Substitutions in a minibinder against a Monosporascus But2 domain protein

The target was the Ubiquitin 3 binding protein But2 C-terminal domain-containing protein from an unclassified Monosporascus.

Target sequence: MTPPSTPMGTGSPEELPQPTMYNLNSSDADRGEPPVDYFQVEAQEEVSIEQAAVFRGIPAGARLCKLMWRQAGSAERCFSVDGHGLTAVRQLSGFPGEDEPVTFNSLRAFDRGNATTFSPDFSFWPDHDGPFEHMAGAMTCSQEIYLRIAVNRSYGDGSIYLDQDEKNGFYIQYTL

Starting binder, the first template: QDDDYREIKILLQIIREFLQQVAQFFADDDDDDDDDEQELEKYIILLEWFQEFLAFFRKFIKRQQ

In silico complex, binder last:
């Protein structure tokens, strides 16, 4: 008699650690910039810098998708928060095509009013050595996931920087 | 000490983030496109997060001794 099949959630989780990150500048809302390798968002008076994050390569059949972020030990990272570090992360319904610039304005068409949102709070975490892994939220799995990330201006001005690499920043965890 | 205040603030951040995810899970009406298995998966993830929160909370209490 063979044992029953392993239930859902008992397999080893997989990670997709390297989103493509794009800067979005409210003061130059039609300007496209090349991708960057860091997480940085800020809201200072009249100016905001947001980011878009694109995850590609989640396999078909993936389950239990989670938006995650992590911080390495303090000696292996740059991580700072000024003001407050509460964010709003919104899942976009799509993304500009390969030949279209990714801009503050071009993403507006994909930012639905009922978008799934997450609110990871980066405040006070720079003062902790680490390492730590954090869950930002559960999401429906898709082969591509598009996010718009901003400071939550309801709490005033804020600025967040964190490296975006194999030990730091946003990633997706899933199970096959 | 200052370390105690920082850890209390971190604990409160984690609690707030957890409660926000719970509220979002029960308020998400755009799940019209999700089937029952996708909703079950989100529920499983929420329960796993609750277990991780309890583990962090236990470590926090242990350090206060």
């Amino acid at each position: 008699m063979t044992p029953p099949s392993t239930p859902m959630g008992t397999g080893s989780p997989e990670e997709l650690p390297q989103p493509t990150m794009y800067n979005l500048n409210s003061s130059d809302a039609d300007r496209g910039e090349p991708p960057v390798d860091y997480f940085q968002v800020e809201a200072q008076e009249e100016v905001s810098i947001e980011q878009a994050a694109v995850f590609r390569g989640i396999p078909a059949g993936a389950r239990l998708c989670k938006l995650m972020w992590r911080q390495a030990g303090s000696a292996e990272r740059c991580f700072s928060v000024d003001g407050h570090g509460l964010t709003a992360v919104r899942q976009l319904s799509g993304f500009p095509g390969e030949d279209e610039p990714v801009t503050f304005n071009s993403l507006r068409a994909f930012d639905r009013g009922n978008a799934t949102t997450f609110s990871p709070d980066f405040s006070f975490w720079p003062d902790h050595d680490g390492p730590f892994e954090h869950m930002a939220g559960a999401m429906t799995c898709s082969q591509e996931i598009y996010l718009r990330i901003a400071v939550n201006r309801s709490y005033g001005d804020g600025s967040i920087y964190l490296d975006q690499d194999e030990k730091n920043g946003f990633y997706i965890q899933y199970t096959l | 000490q200052d370390d105690d205040y920082r850890e209390i603030k971190i604990l409160l951040q984690i609690i707030r983030e957890f409660l926000q995810q719970v509220a979002q899970f029960f308020a998400d009406d755009d799940d019209d496109d999700d089937d029952d298995e996708q909703e079950l998966e989100k529920y499983i993830i929420l329960l796993e997060w609750f277990q991780e929160f309890l583990a962090f909370f236990r470590k926090f209490i242990k350090r206060q001794q």

All structures and binding outcomes here were predicted from modeled complexes rather than measured.

Trial 1 combined I10F, Q20E and E41S, and predicted binding was worse. Binder I10 had rested against target W125 and H128, Q20 had grazed target S119, and E41 had lain against target R63 and L64, hydrogen bonding to the L64 backbone. Serine may have been too short to do the same, but the variant could not be placed reliably, and the template stayed.

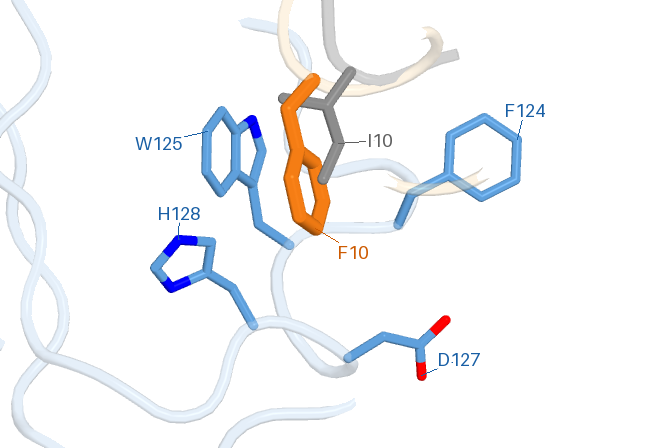
I10F near target F124, W125 and H128, with the old side chain gray, the new one orange and target residues blue. Dashes in these pictures mark polar contacts in a single prediction; only those that persist from model to model count as bonds in the text.

In trial 2, Q20N and D30T left predicted binding about the same. Binder position 20 gave up only a faint touch on target S119, and loop position 30 had no consistent contact before or after. The template was kept.

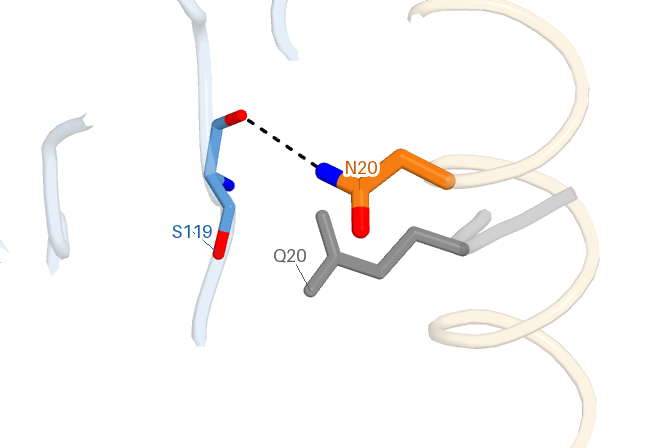
Q20N beside target S119.

Trial 3 made K42R and I45L, which appeared to impair modeled binding. Binder K42 had lain along target A138, M139 and T140, hydrogen bonding to T140, while I45 nestled among target L64, K66, M135 and A138. Both substitutions preserved the chemistry, so shape may have mattered here, though no dependable complex emerged to check.

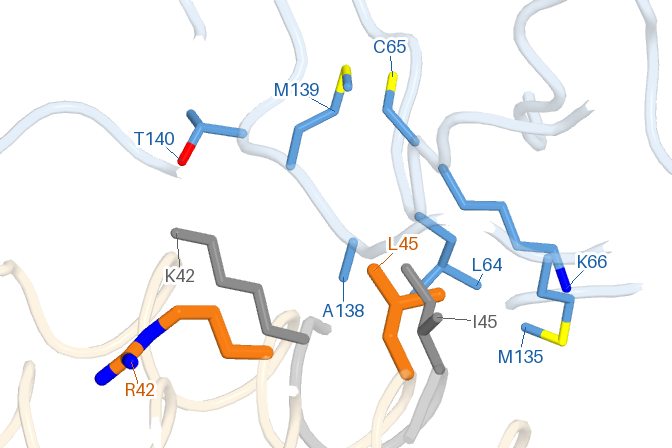
I45L and K42R near target L64, K66, M135, A138 and T140.

With E7K and E48R in trial 4, predicted affinity went down. Binder E7 had no regular partner, but E48 had formed a salt bridge with target K66. Arginine would put like charges together, a plausible cause, although the variant's position on the target was uncertain.

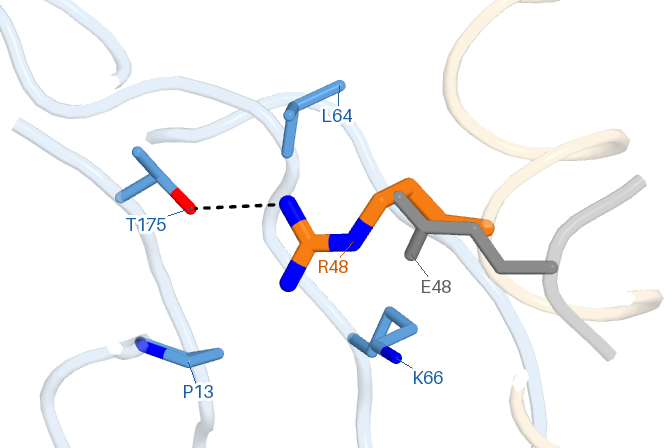
E48R near target L64 and K66.

Trial 5 brought D3E, I14D, Q21N and K42F, and binding was predicted to suffer. Binder D3 had been free of steady contacts, and Q21 had hydrogen bonded to the target's A136 backbone. I14D put a charge where a hydrocarbon had met target W125, and K42F removed the group that could bond to target T140. Either could have hurt, but there was no trustworthy model to consult.

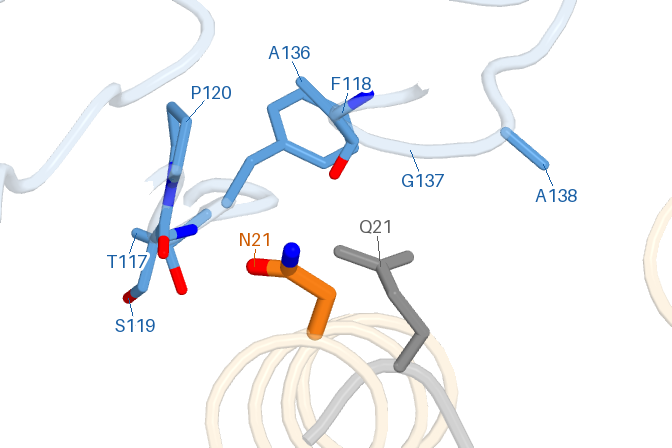
Q21N near target A136 and G137, with the variant laid onto the template's pose.

The trial 6 variant, Q13S, D34E, K42R and I45Q, showed poorer computed binding and no well-defined placement. Binder Q13 had hydrogen bonded to target D121 and the backbone of D121 and S123, which serine might not reach. D34 had only brushed target T140. Besides repeating K42R, the variant put a polar amide into the largely greasy site around target L64 and M135.

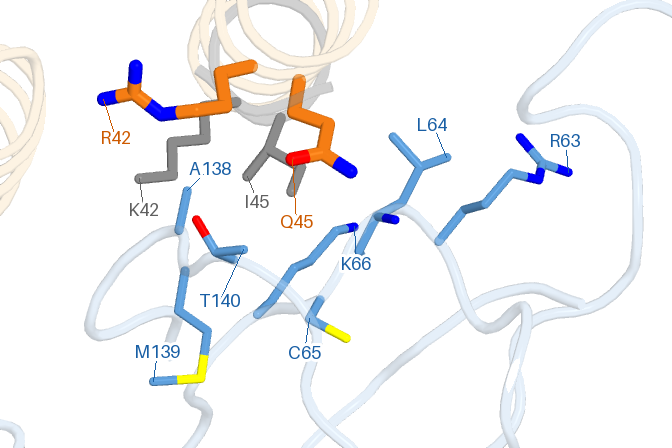
I45Q and K42R near target L64, K66, A138 and T140, with the variant laid onto the template's pose.

For Q13Y, D28E, I44V and I45V in trial 7, predicted binding was again worse. Binder D28 had made no lasting contact, while tyrosine replaced the amide facing target D121 and S123. Both isoleucines had leaned on target L64, so trimming them may have loosened that patch. The modeled complex was too uncertain to confirm it.

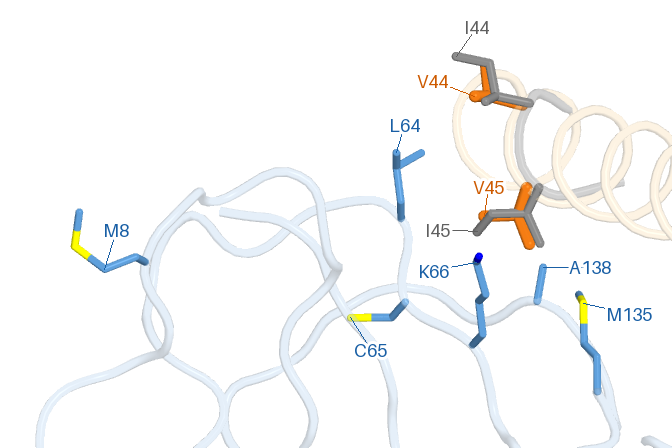
I45V and I44V near target L64, K66 and M135.

Trial 8 introduced E7P, K9R, K42I and I45A, which were expected to weaken binding. Proline could have disturbed the binder's first helix, and arginine altered a contact with target F124. Isoleucine could not hydrogen bond to target T140, and alanine left little to fill the space by target L64. Without a convincing pose, these remained guesses, and the starting design remained the template.

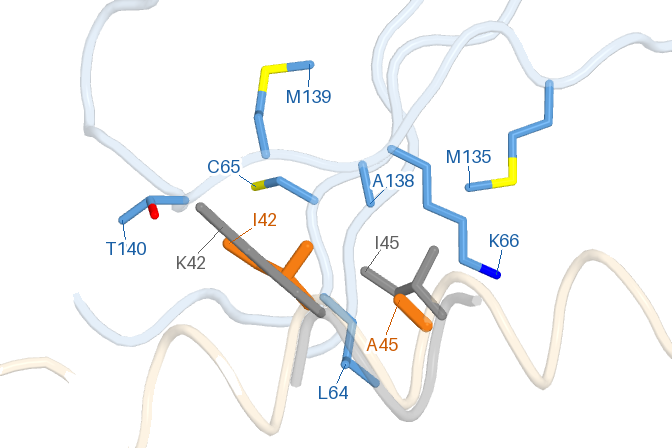
I45A and K42I near target L64, M135, A138 and T140.

In trial 9, Q13I, Q20E, D34E and E48Y left predicted affinity roughly unchanged. Binder I13 traded hydrogen bonds for packing on target D121 and F124, and Y48 traded the K66 salt bridge for packing on target L64. E20 still skimmed target S119, and E34 lost a faint touch on target T140. The binder shifted, with R16 giving up its salt bridge to target D121 while I10 reached target F124 and W49 reached target G137. New packing may have offset the lost polar contacts. The template was retained.

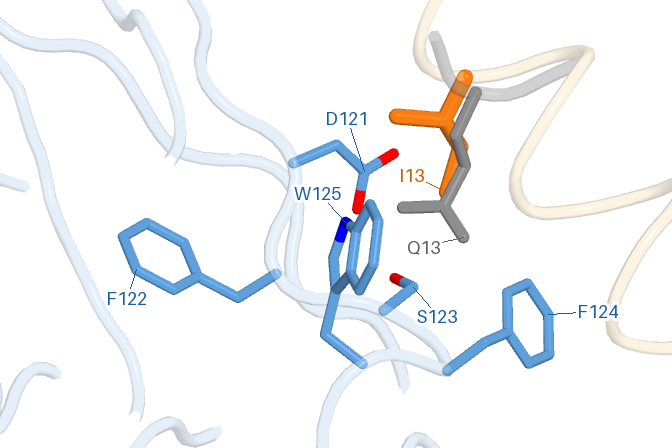
Q13I near target D121, S123 and F124.

Trial 10 applied R6W, R16A and Q21Y, and binding was predicted to decline. Binder R6 had lain against target D127, and R16 had paired with target D121, so positive charge was removed beside acidic residues. Tyrosine also added bulk at the bond to target A136. The variant's arrangement was unresolved, and it was dropped.

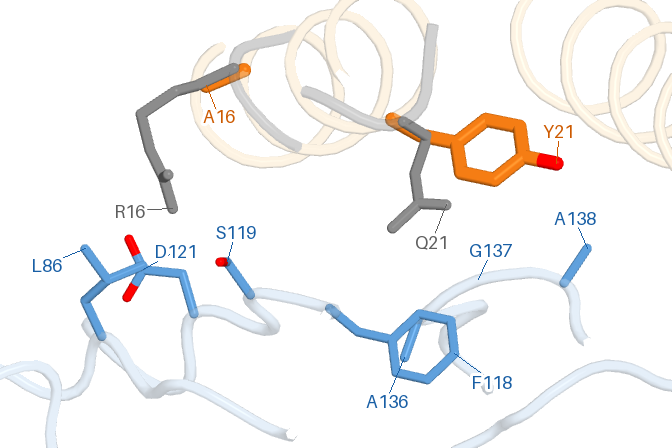
Q21Y and R16A near target S119, D121 and A136.

I14Q, R16N and Q24L, in trial 11, also appeared to impair modeled binding. The binder became more polar against target W125, lost its charge opposite target D121, and became greasier beside target T117. Each was a conceivable mismatch, but no reliable structure separated them, so the template stood.

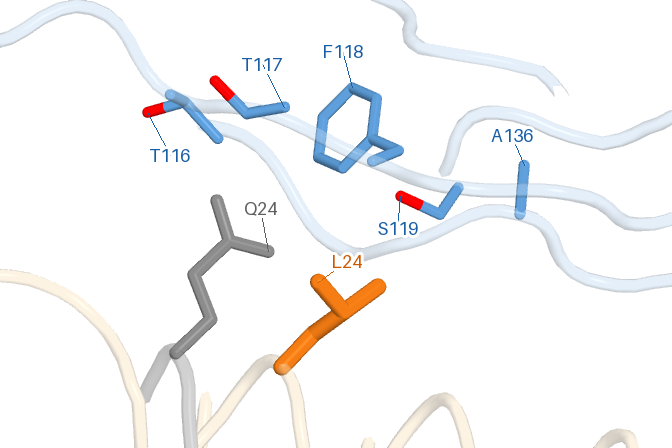
Q24L near target T116 and T117.

With I10Y, E17S, Q21N and Q38E in trial 12, predicted affinity went up. Binder Y10 kept target W125 and H128 and added F124, a natural setting for an aromatic ring. S17 only grazed the area where glutamate had touched target P120 and bonded to the D121 backbone. N21 kept the bond to target A136, and E38 stayed on target T140. Binder Q13 exchanged its D121 backbone bond for one to target W125. The broader aromatic contact may have helped, though phenylalanine there had been part of a losing set and no substitution was isolated. This became the template.

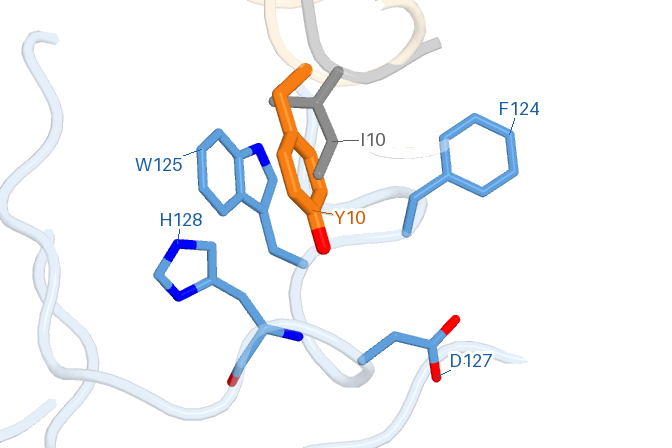
I10Y near target F124, W125 and H128.

Trial 13 added E41D and F56L, and predicted binding was judged better. Binder D41 kept what glutamate had in the template: packing on target R63 and L64, a salt bridge to R63 and a bond to the L64 backbone. L56 touched target F132 more lightly than phenylalanine had. The contacts did not explain the gain, but both substitutions were carried forward.

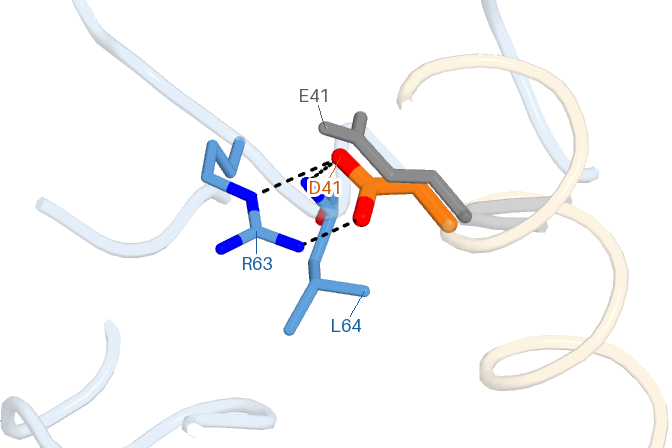
E41D beside target R63 and L64.

In trial 14, Y10V, Q20S and E38S made predicted binding far worse, leaving no credible pose. Binder Y10 had spanned target F124, W125 and H128, and E38 had rested on target T140. In this template, Q20 had packed on target F118 and S119 and hydrogen bonded to S119. Shortening them all probably removed too much contact, and the variant was discarded.

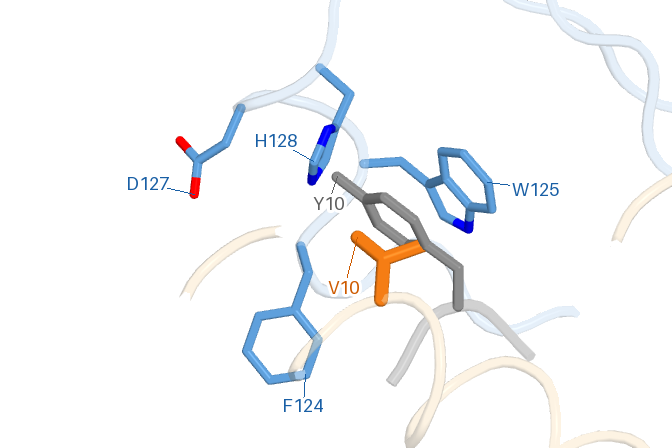
Y10V near target F124, W125 and H128.

Trial 15 made Q20L and N21M, which were expected to impair binding. Binder L20 packed on target L86 and S119, and M21 on target G137, but the hydrogen bonds to target S119 and the A136 and A138 backbone disappeared. The new packing apparently did not repay that loss, so the template kept its amides.

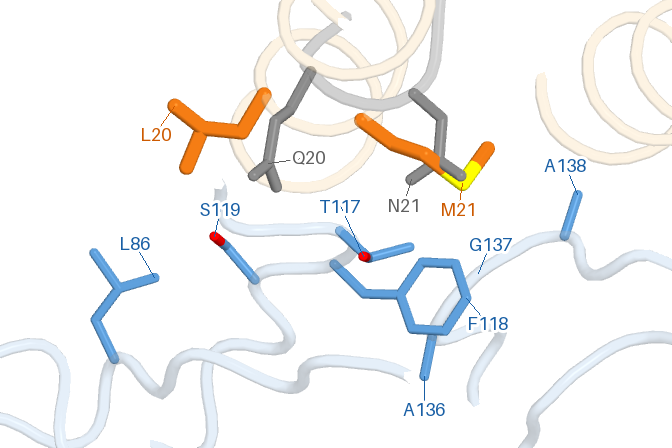
N21M and Q20L near target L86, S119, A136 and G137.

The trial 16 variant, K9H, D28M and W49Q, showed better computed binding and became the template. Binder H9 stayed on target F124, and loop position 28 still had no steady partner. Q49 kept target M135 but lost tryptophan's contacts with A136 and G137. Elsewhere, binder Y5 reached target F124, R6 met target D127 and Q24 bonded to target T117, while N21 and K42 lost some contacts. Removing bulk may have let the helices reseat, though the substitutions were not tested separately.

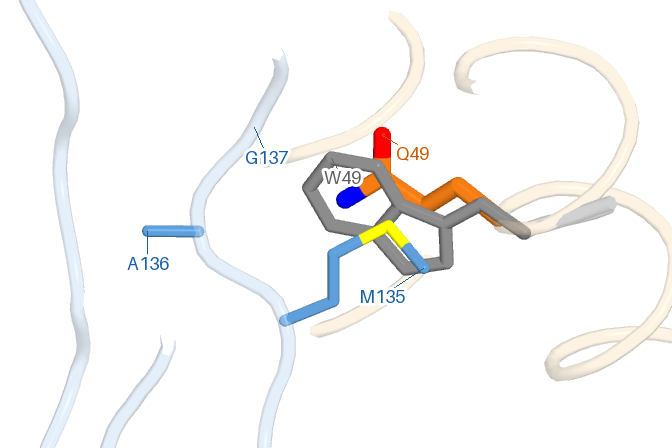
W49Q near target M135, A136 and G137.

That design was the overall best, predicted to bind far better than the start and with a confidently modeled interface. It carried K9H, I10Y, E17S, Q21N, D28M, Q38E, E41D, W49Q and F56L.

Final sequence: QDDDYREIHYLLQIIRSFLQNVAQFFAMDDDDDDDDEEELDKYIILLEQFQEFLALFRKFIKRQQ

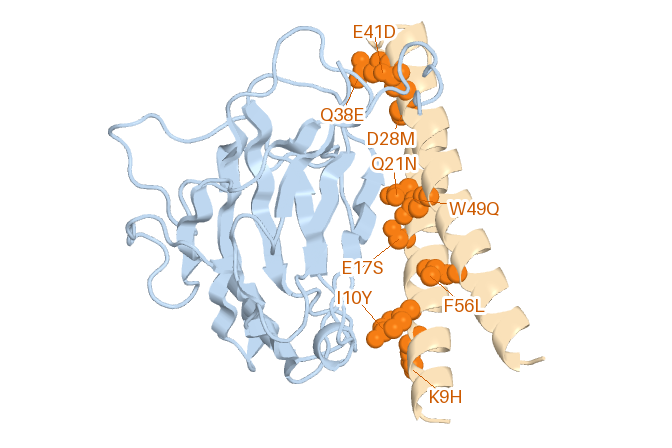
The final complex, with the target pale blue, the binder pale orange and side chains that differ from the start as orange spheres.

On the binder's first helix, the predictions favored tyrosine at 10 against target F124, W125 and H128, with Y5 and H9 also meeting F124. They favored amides at 20, 21 and 24 for hydrogen bonds to target S119, A136 and T117. Q13 bonded to target D121, S123 and W125, although isoleucine was tolerated in a shifted pose.

On the second helix, they favored isoleucines at 44 and 45 against target L64, lysine at 42 and glutamate at 38 bonding to target T140, and acids at 37 and 41 facing target R63. E48 paired with target K66, though one variant managed with tyrosine. Q49 and L56 sufficed against target M135 and F132.

Since substitutions always came in groups, the cautions are tentative. The predictions went against replacing binder I14, R16, K42 or I45, placing positive charge opposite target K66, shrinking positions 10, 20 and 38 together, and swapping the amides at 20 and 21 for hydrophobic side chains.